# A minibinder for the GspE N-terminal domain

The target, a type II secretion system protein GspE N-terminal domain-containing protein from Phycisphaerales: MPLRIGDILVELGVLTEHMREEILDEQRIVGKPFGELAERMFSVDPTVIEDAWARQYEQIAGVFEFAGQRIDPAATSCVTPRQAWQFKLLPVRFEHGELMIATTRENLPRALRFAATQLGEVCFFVTTPAEQLAEHLQRIFPMPGFGLDTIEAPAPRFPRRAA

The starting binder, 69 residues long: MKKKSENFLLLKFFRKIMKNGFKNAKKVLKEMKDKPKDPSIKKVLKKLAKSKRPEIAIMNLFYLYKYFF

Folding the sequences together gives this model.
Amino acid sequence: MPLRIGDILVELGVLTEHMREEILDEQRIVGKPFGELAERMFSVDPTVIEDAWARQYEQIAGVFEFAGQRIDPAATSCVTPRQAWQFKLLPVRFEHGELMIATTRENLPRALRFAATQLGEVCFFVTTPAEQLAEHLQRIFPMPGFGLDTIEAPAPRFPRRAA
Amino acid sequence: MKKKSENFLLLKFFRKIMKNGFKNAKKVLKEMKDKPKDPSIKKVLKKLAKSKRPEIAIMNLFYLYKYFF
């Protein structure tokens, strides 16, 4: 059974089931996204909403392992080395005309914002462990001083450069 | 005015997807791709409607709603 974002927030202890139902009722009336209403009605932190979304996305898209996988230069050429490291992502290959991009679950919201605003490709994400992402970024997009610590570094608390 | 009307249209489509499950996502995306009047929104929706992974396309659309719709 696929979890909805409200179900994930209840499972995480962020919302009660009653609060989830109140948000759904308000959503029917005002037509705003669940996460926005959770913030407005119950002061839920936006980063918690984004985390719930990333967990939902991962359940649908799946976790990707690089072992034995081909990485296509046609895909990697869709981004620059700086973009790959800055947004913690690696375009892997096209599947049926769609660009498959690997990122970490933790960075998925930021990577999605980058793709939505700066890439022209129809794409989808898969999640992968930070160690695997860093290893393959180091090989394909080598940049001095960039490695696992770069990938594991937390996102800025108040990002000024919105994707 | 236009932005508010398009938000209600998008929510109606999101509710239809959530009610009927993600397996109908491709059909829903095809139905909505020409409904918004904003050309940049229409372009994004048309790209998503061609997706081979409609569940992922719907998740991308949910996320983009906050920034574009």

## The site

The target offers a largely hydrophobic helical surface around W53, Y57, I60 and L112, bordered by charged E50 and R113. Beside it run strands carrying E98 and F124. The binder lays its fourth helix across this surface. All structures and outcomes here are computed, and none has been confirmed by experiment.

Each round mutates the best binder so far, called the template, and is compared with it.

## Helix 4 and the surrounding loops

In what direction, if any, do R to H at position 53 and Y to F at position 63 move binding?

Downward, by prediction. The binder's loop residue R53 rests on target F124, while its Y63, in helix 4, hydrogen-bonds to target E50 and R113. Phenylalanine lacks the hydroxyl for such bonds, but the variant has no reliable pose, and neither mutation can be singled out.

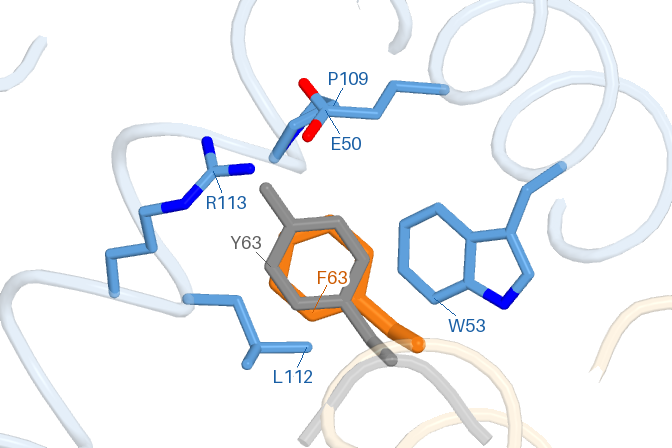
Y to F at position 63 near target E50, W53 and R113, with the old side chain gray, the new one orange and target residues blue. Dashes in these pictures mark polar contacts in a single prediction; the text counts only contacts that most of the models share.

How do R to Q at position 53 and K to L at position 66 affect recognition of the target?

Recognition is predicted to suffer. Both mutations remove a positive charge from a binder loop. R53 touches target F124, whereas K66 has no lasting contact. The variant cannot be placed with confidence, so the cause stays open.

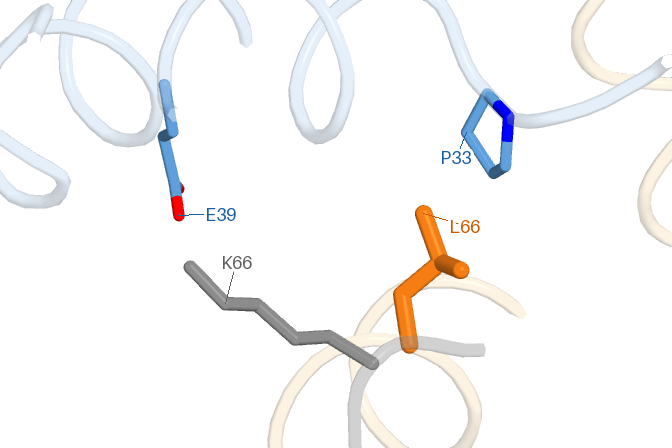
K to L at position 66 near target P33 and E39.

Does binding get worse or better with F to M at position 22 and Y to S at position 65?

Most likely worse, the prediction says. The binder's F22, in a loop, and Y65, in helix 4, only graze target I60 and P33 respectively. No dependable pose emerges, and such faint contacts do not explain the loss.

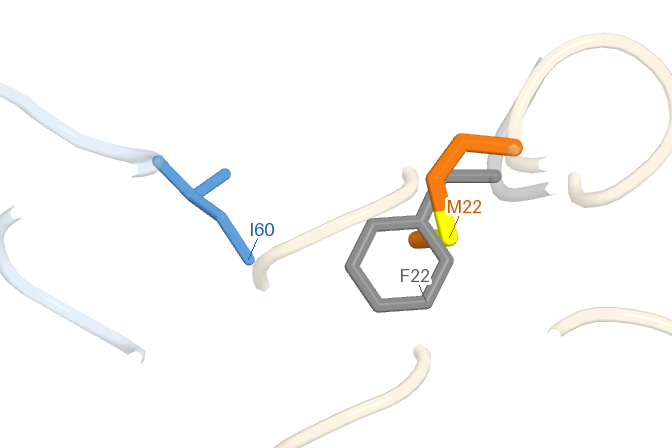
F to M at position 22 near target I60, with the variant overlaid on the earlier pose.

Where do I to L at position 56 and Y to H at position 63 leave the binder relative to the template?

Far ahead in predicted binding, and both mutations carry forward. In helix 4, L56 keeps isoleucine's hydrophobic contacts with target Y57, I60, A61 and F124. The binder's H63 still hydrogen-bonds to target E50 and R113, and now nestles against E50 in place of L112 and R113. Leucine favors helices, and a compact polar ring may suit the charged rim, but the credit cannot be divided.

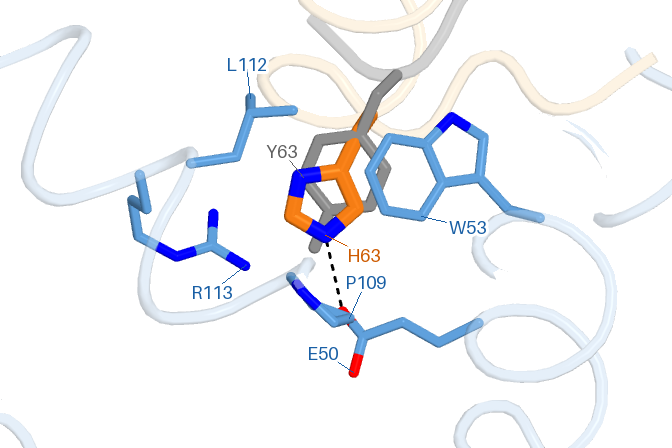
Y to H at position 63 among target E50, W53, P109 and R113.

## The C-terminal end

Is the variant with F to V at position 69 going to bind worse?

No, it is predicted to bind better, and V69 joins the template. This terminal binder residue keeps its backbone hydrogen bonds to target I5 and Q56, while binder F22 gains contact with target M1. A small branched side chain may let the tail settle more comfortably.

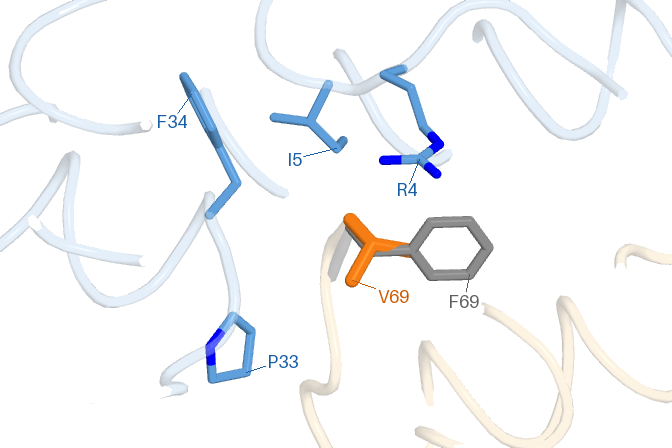
F to V at position 69 near target R4, I5, P33 and F34.

What is the impact of L to M at position 64 on the bound state?

The modelled bound state is greatly destabilised. Neither side chain holds a steady target contact from this spot in helix 4, so local contacts give no explanation. The pose shifts, however, parting binder S51 from target E98 and binder L56 from target I60.

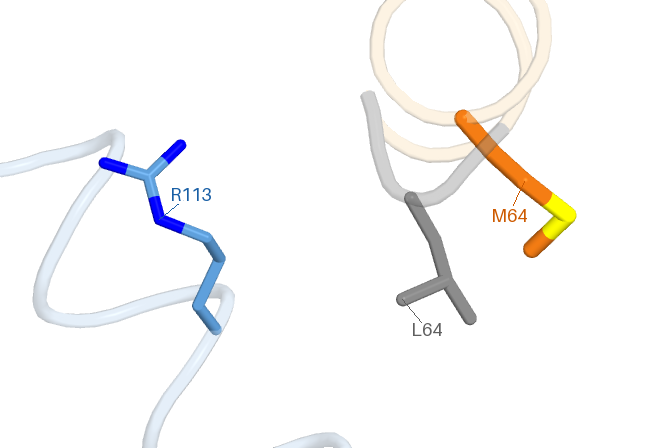
L to M at position 64 near target R113.

## Around the target's strands

Which way, if any, do K to L at position 19 and R to H at position 53 move binding?

Sharply downward, as computed. Position 19, in the binder's first helix, stays clear of the target with either residue. In the template, R53 hydrogen-bonds to the backbone of target I60 and, through its own backbone, to target E98. Histidine keeps only the contact with target F124, and the pose moves. This casts suspicion on position 53, though the pairing prevents a verdict.

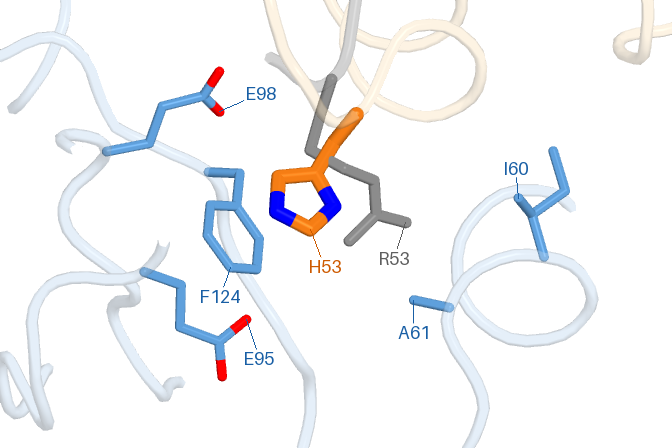
R to H at position 53 near target I60, E98 and F124.

What does N to Q at position 60 do to recognition?

Predicted recognition suffers. The binder's N60, in helix 4, leans on target L112. Glutamine keeps that contact and adds a hydrogen bond to the L112 backbone, but binder S51 and H63 lose their bonds to target E98 and E50. The longer amide seems to win its new bond at the expense of others.

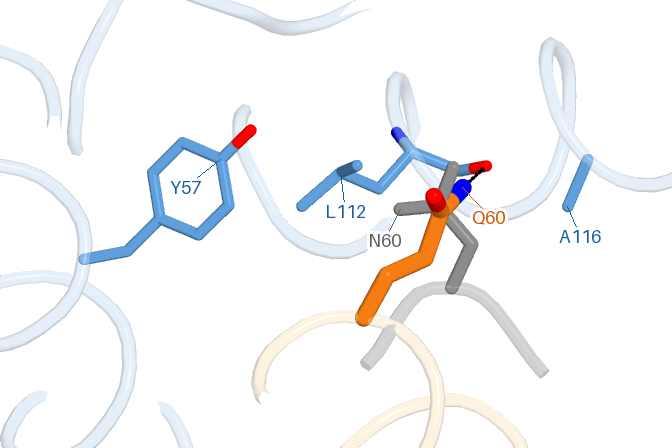
N to Q at position 60 near target Y57, L112 and A116.

Is binding better or worse with K to F at position 47 and R to P at position 53?

Much worse, according to the prediction, with no trustworthy pose. The binder's K47, in helix 3, lies on target V122 and hydrogen-bonds to the backbone of A115 and L119, bonds a phenylalanine ring cannot form. Proline at binder position 53 lacks both arginine's polar tip and a backbone NH. Either change could be responsible.

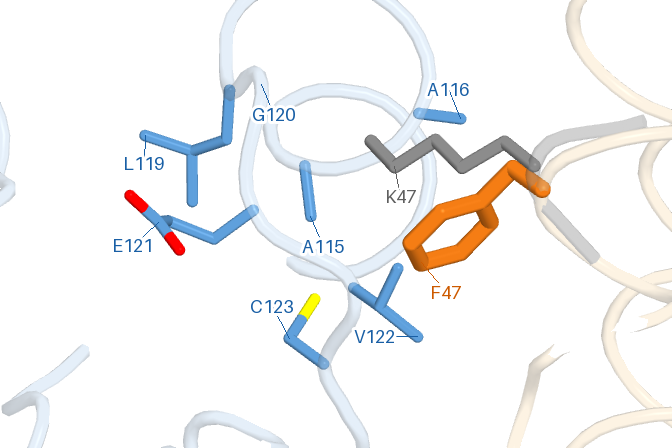
K to F at position 47 near target A115, L119 and V122, with the variant overlaid on the earlier pose.

Do R to Y at position 53 and E to N at position 55 leave the binder better or worse than the template?

Far worse in predicted binding. The binder's Y53 lies against target E95, E98 and F124 but gives up arginine's hydrogen bonds, and the pose shifts. Its N55, in helix 4, touches target I60 just as glutamate does. The contacts point toward position 53 without isolating it.

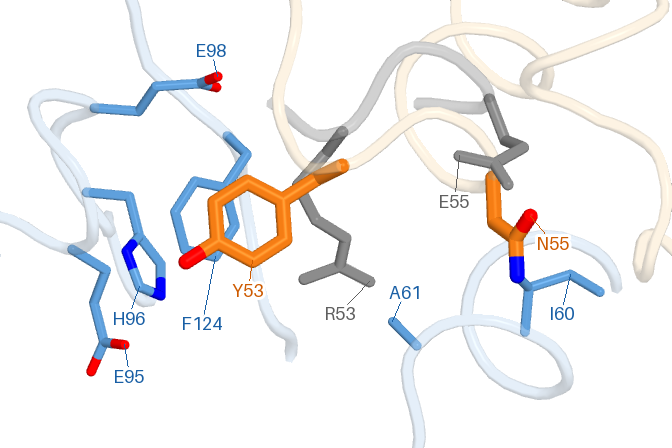
R to Y at position 53 and E to N at position 55 near target I60, E95, E98 and F124.

Will R to H at position 53, on its own, make the binder bind worse?

Yes, it is expected to bind far worse. Histidine again retains target F124 while losing the bonds to I60 and E98, and the binder shifts. This mutation alone therefore suffices for a large drop. Arginine's reach and positive charge plausibly suit a spot near target E95 and E98, which fits the setbacks of all the variants carrying H, Q, P or Y here.

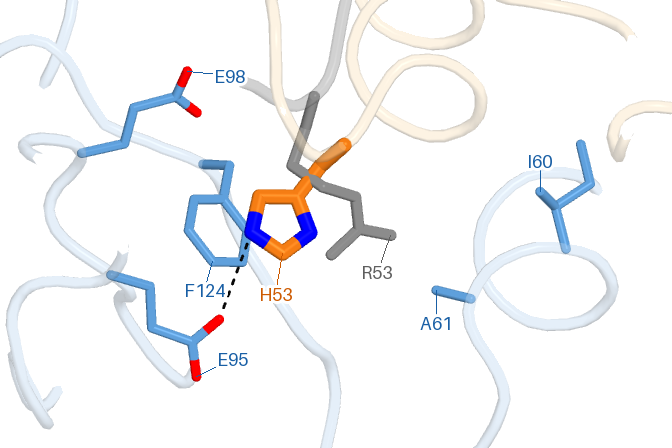
R to H at position 53 near target I60, E95, E98 and F124.

How does K to P at position 52 affect the bound state?

It is strongly destabilised in the model. The backbone of binder K52 hydrogen-bonds to target E98. Proline, with no NH to donate, merely rests on target H96 and E98. The neighboring bond from binder S51 also disappears as the pose moves, suggesting that the rigid ring distorts this loop.

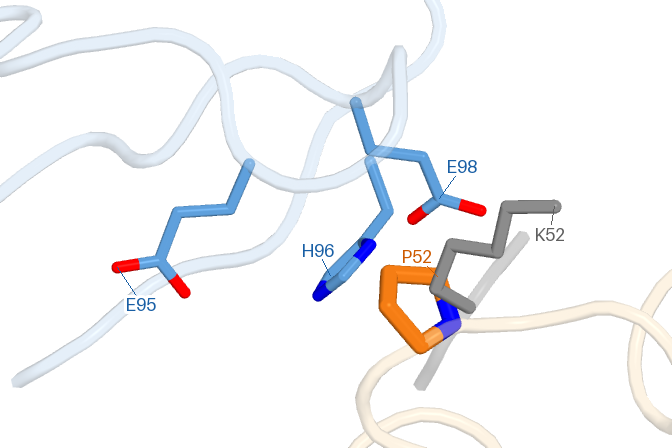
K to P at position 52 near target E95, H96 and E98.

## The binder's tail

In what direction, if any, does Y to N at position 67 move binding?

Steeply downward, by prediction. The ring of binder Y67 sits on target P33. Asparagine instead touches target I5 and W53 and pairs its backbone with F34 and G35. The pose shifts, and binder S51 and L56 lose target E98 and I60. The aromatic ring may be what keeps the tail in register.

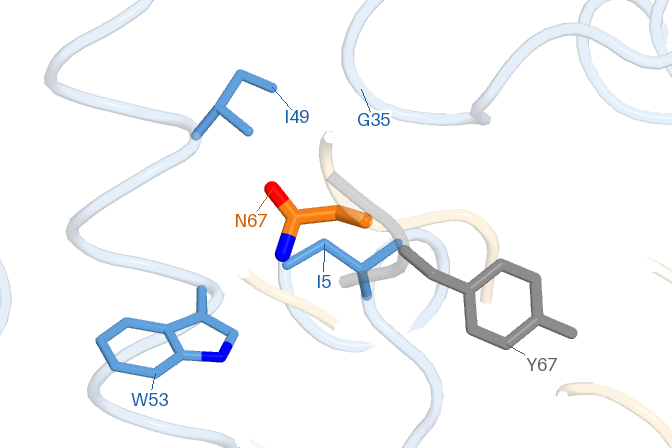
Y to N at position 67 near target I5, G35, I49 and W53, with the old binder overlaid on the new pose.

What effect does V to L at position 69 have on recognition?

Recognition is computed to suffer. The binder's L69 only brushes target F34, losing valine's backbone bonds to I5 and Q56, and binder F68 loses its backbone pairing with target G35. The tail appears to loosen. Bulk alone cannot explain this, since the larger phenylalanine at position 69 keeps the bonds to target I5 and Q56.

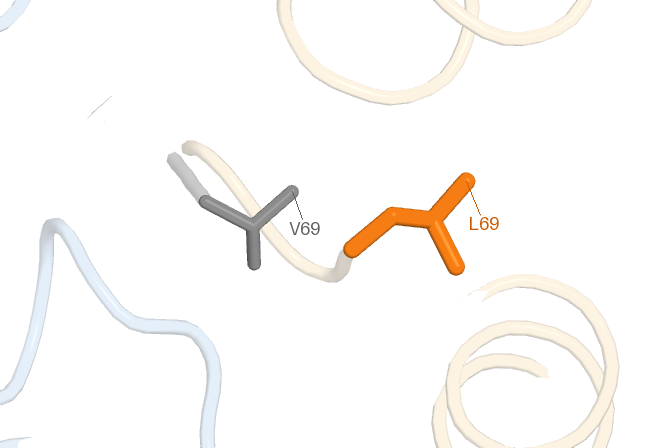
V to L at position 69, with the old binder overlaid on the new pose and no target residue close enough to draw.

## Facing target E98, V122 and C123

Does binding get worse or better with S to E at position 51?

Much worse, in all likelihood, as the prediction yields no convincing pose. The binder's S51, in the loop before helix 4, hydrogen-bonds to target E98. Glutamate replaces a small donor with a longer, negative side chain that probably repels this partner.

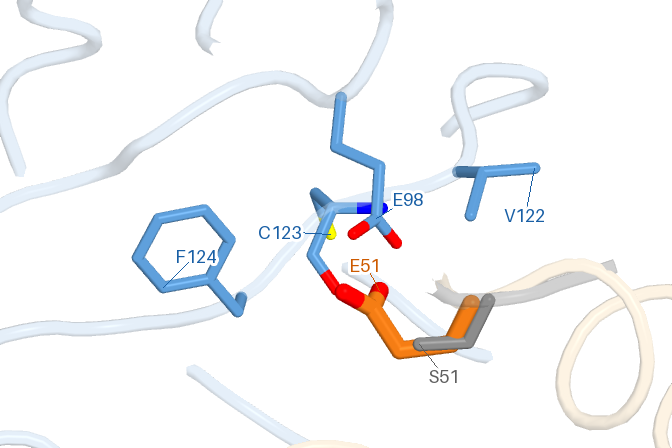
S to E at position 51 near target E98 and F124, with the variant overlaid on the earlier pose.

Does A to L at position 57 leave the binder better or worse than the template?

Better in predicted binding, and L57 is kept. Alanine, in helix 4, makes no consistent target contact, whereas leucine reaches target E98 and V122, apparently filling a gap. The binder's K43 and K47 gain hydrogen bonds to the backbone of target G120 and G97 respectively. Binder K52 loses its backbone bond to target E98, so that bond seems dispensable here.

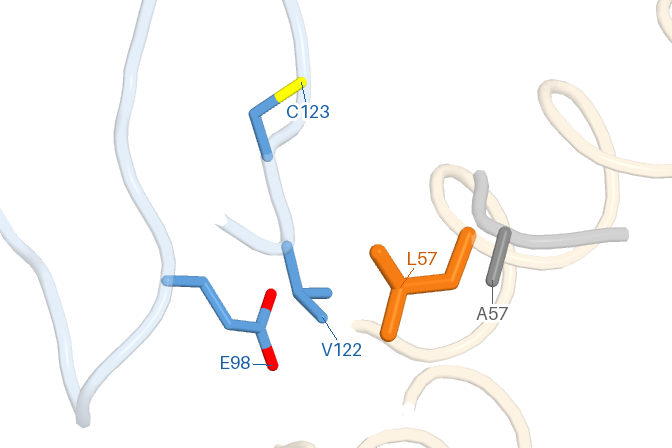
A to L at position 57 near target E98, V122 and C123.

With L57 in place, will N to Q at position 60 make the binder bind worse?

Yes, it is predicted to bind worse. The binder's N60 now hydrogen-bonds to target Y57 and the backbone of C123. Glutamine trades the Y57 bond for one to the backbone of target F125, while binder L57 loses target E98 and V122. On both templates, the extra length seems to disturb nearby contacts.

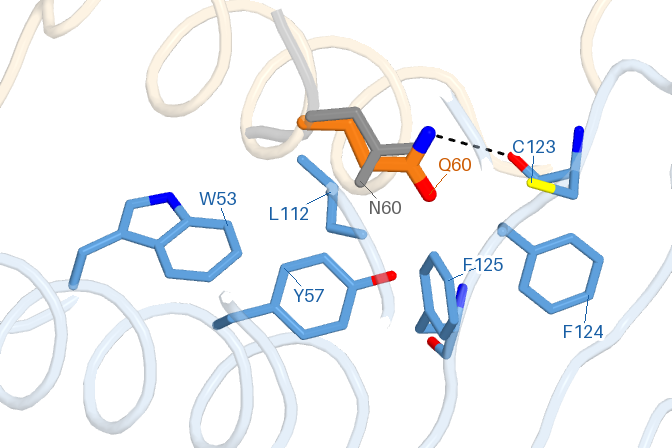
N to Q at position 60 near target Y57, L112, C123 and F125.

## What this target wants

The best design, predicted to bind far better than the start and through a confidently modelled interface, carries L56, L57, H63 and V69: MKKKSENFLLLKFFRKIMKNGFKNAKKVLKEMKDKPKDPSIKKVLKKLAKSKRPELLIMNLFHLYKYFV

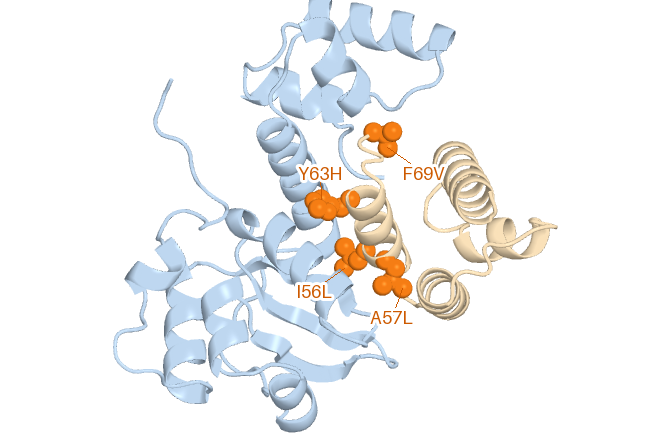
The whole final complex, with the target pale blue, the binder pale orange and side chains that differ from the start as orange spheres.

The predictions favor a hydrophobic face on helix 4: binder L56 and M59 against target Y57 and I60, and binder L57 against target V122. Compact polar residues complete it, with binder N60 bonding to target Y57 and C123, and binder H63 to target E50. L56 and H63 are supported only as a pair.

Near the target's strands, the predictions favor a small donor at binder position 51 for target E98, and lysines at 43 and 47 that reach backbone carbonyls. They also favor arginine at 53, although it shows no steady contact in the final complex. In the tail, they favor aromatic Y67 on target P33, with binder F68 and a small V69 pairing their backbones with the target's.

The mutations to avoid, by prediction, are an acid at binder position 51, proline at 52, histidine at 53, glutamine at 60, methionine at 64, asparagine at 67 and leucine at 69. A new contact is a poor bargain when it dislodges the rest of the interface.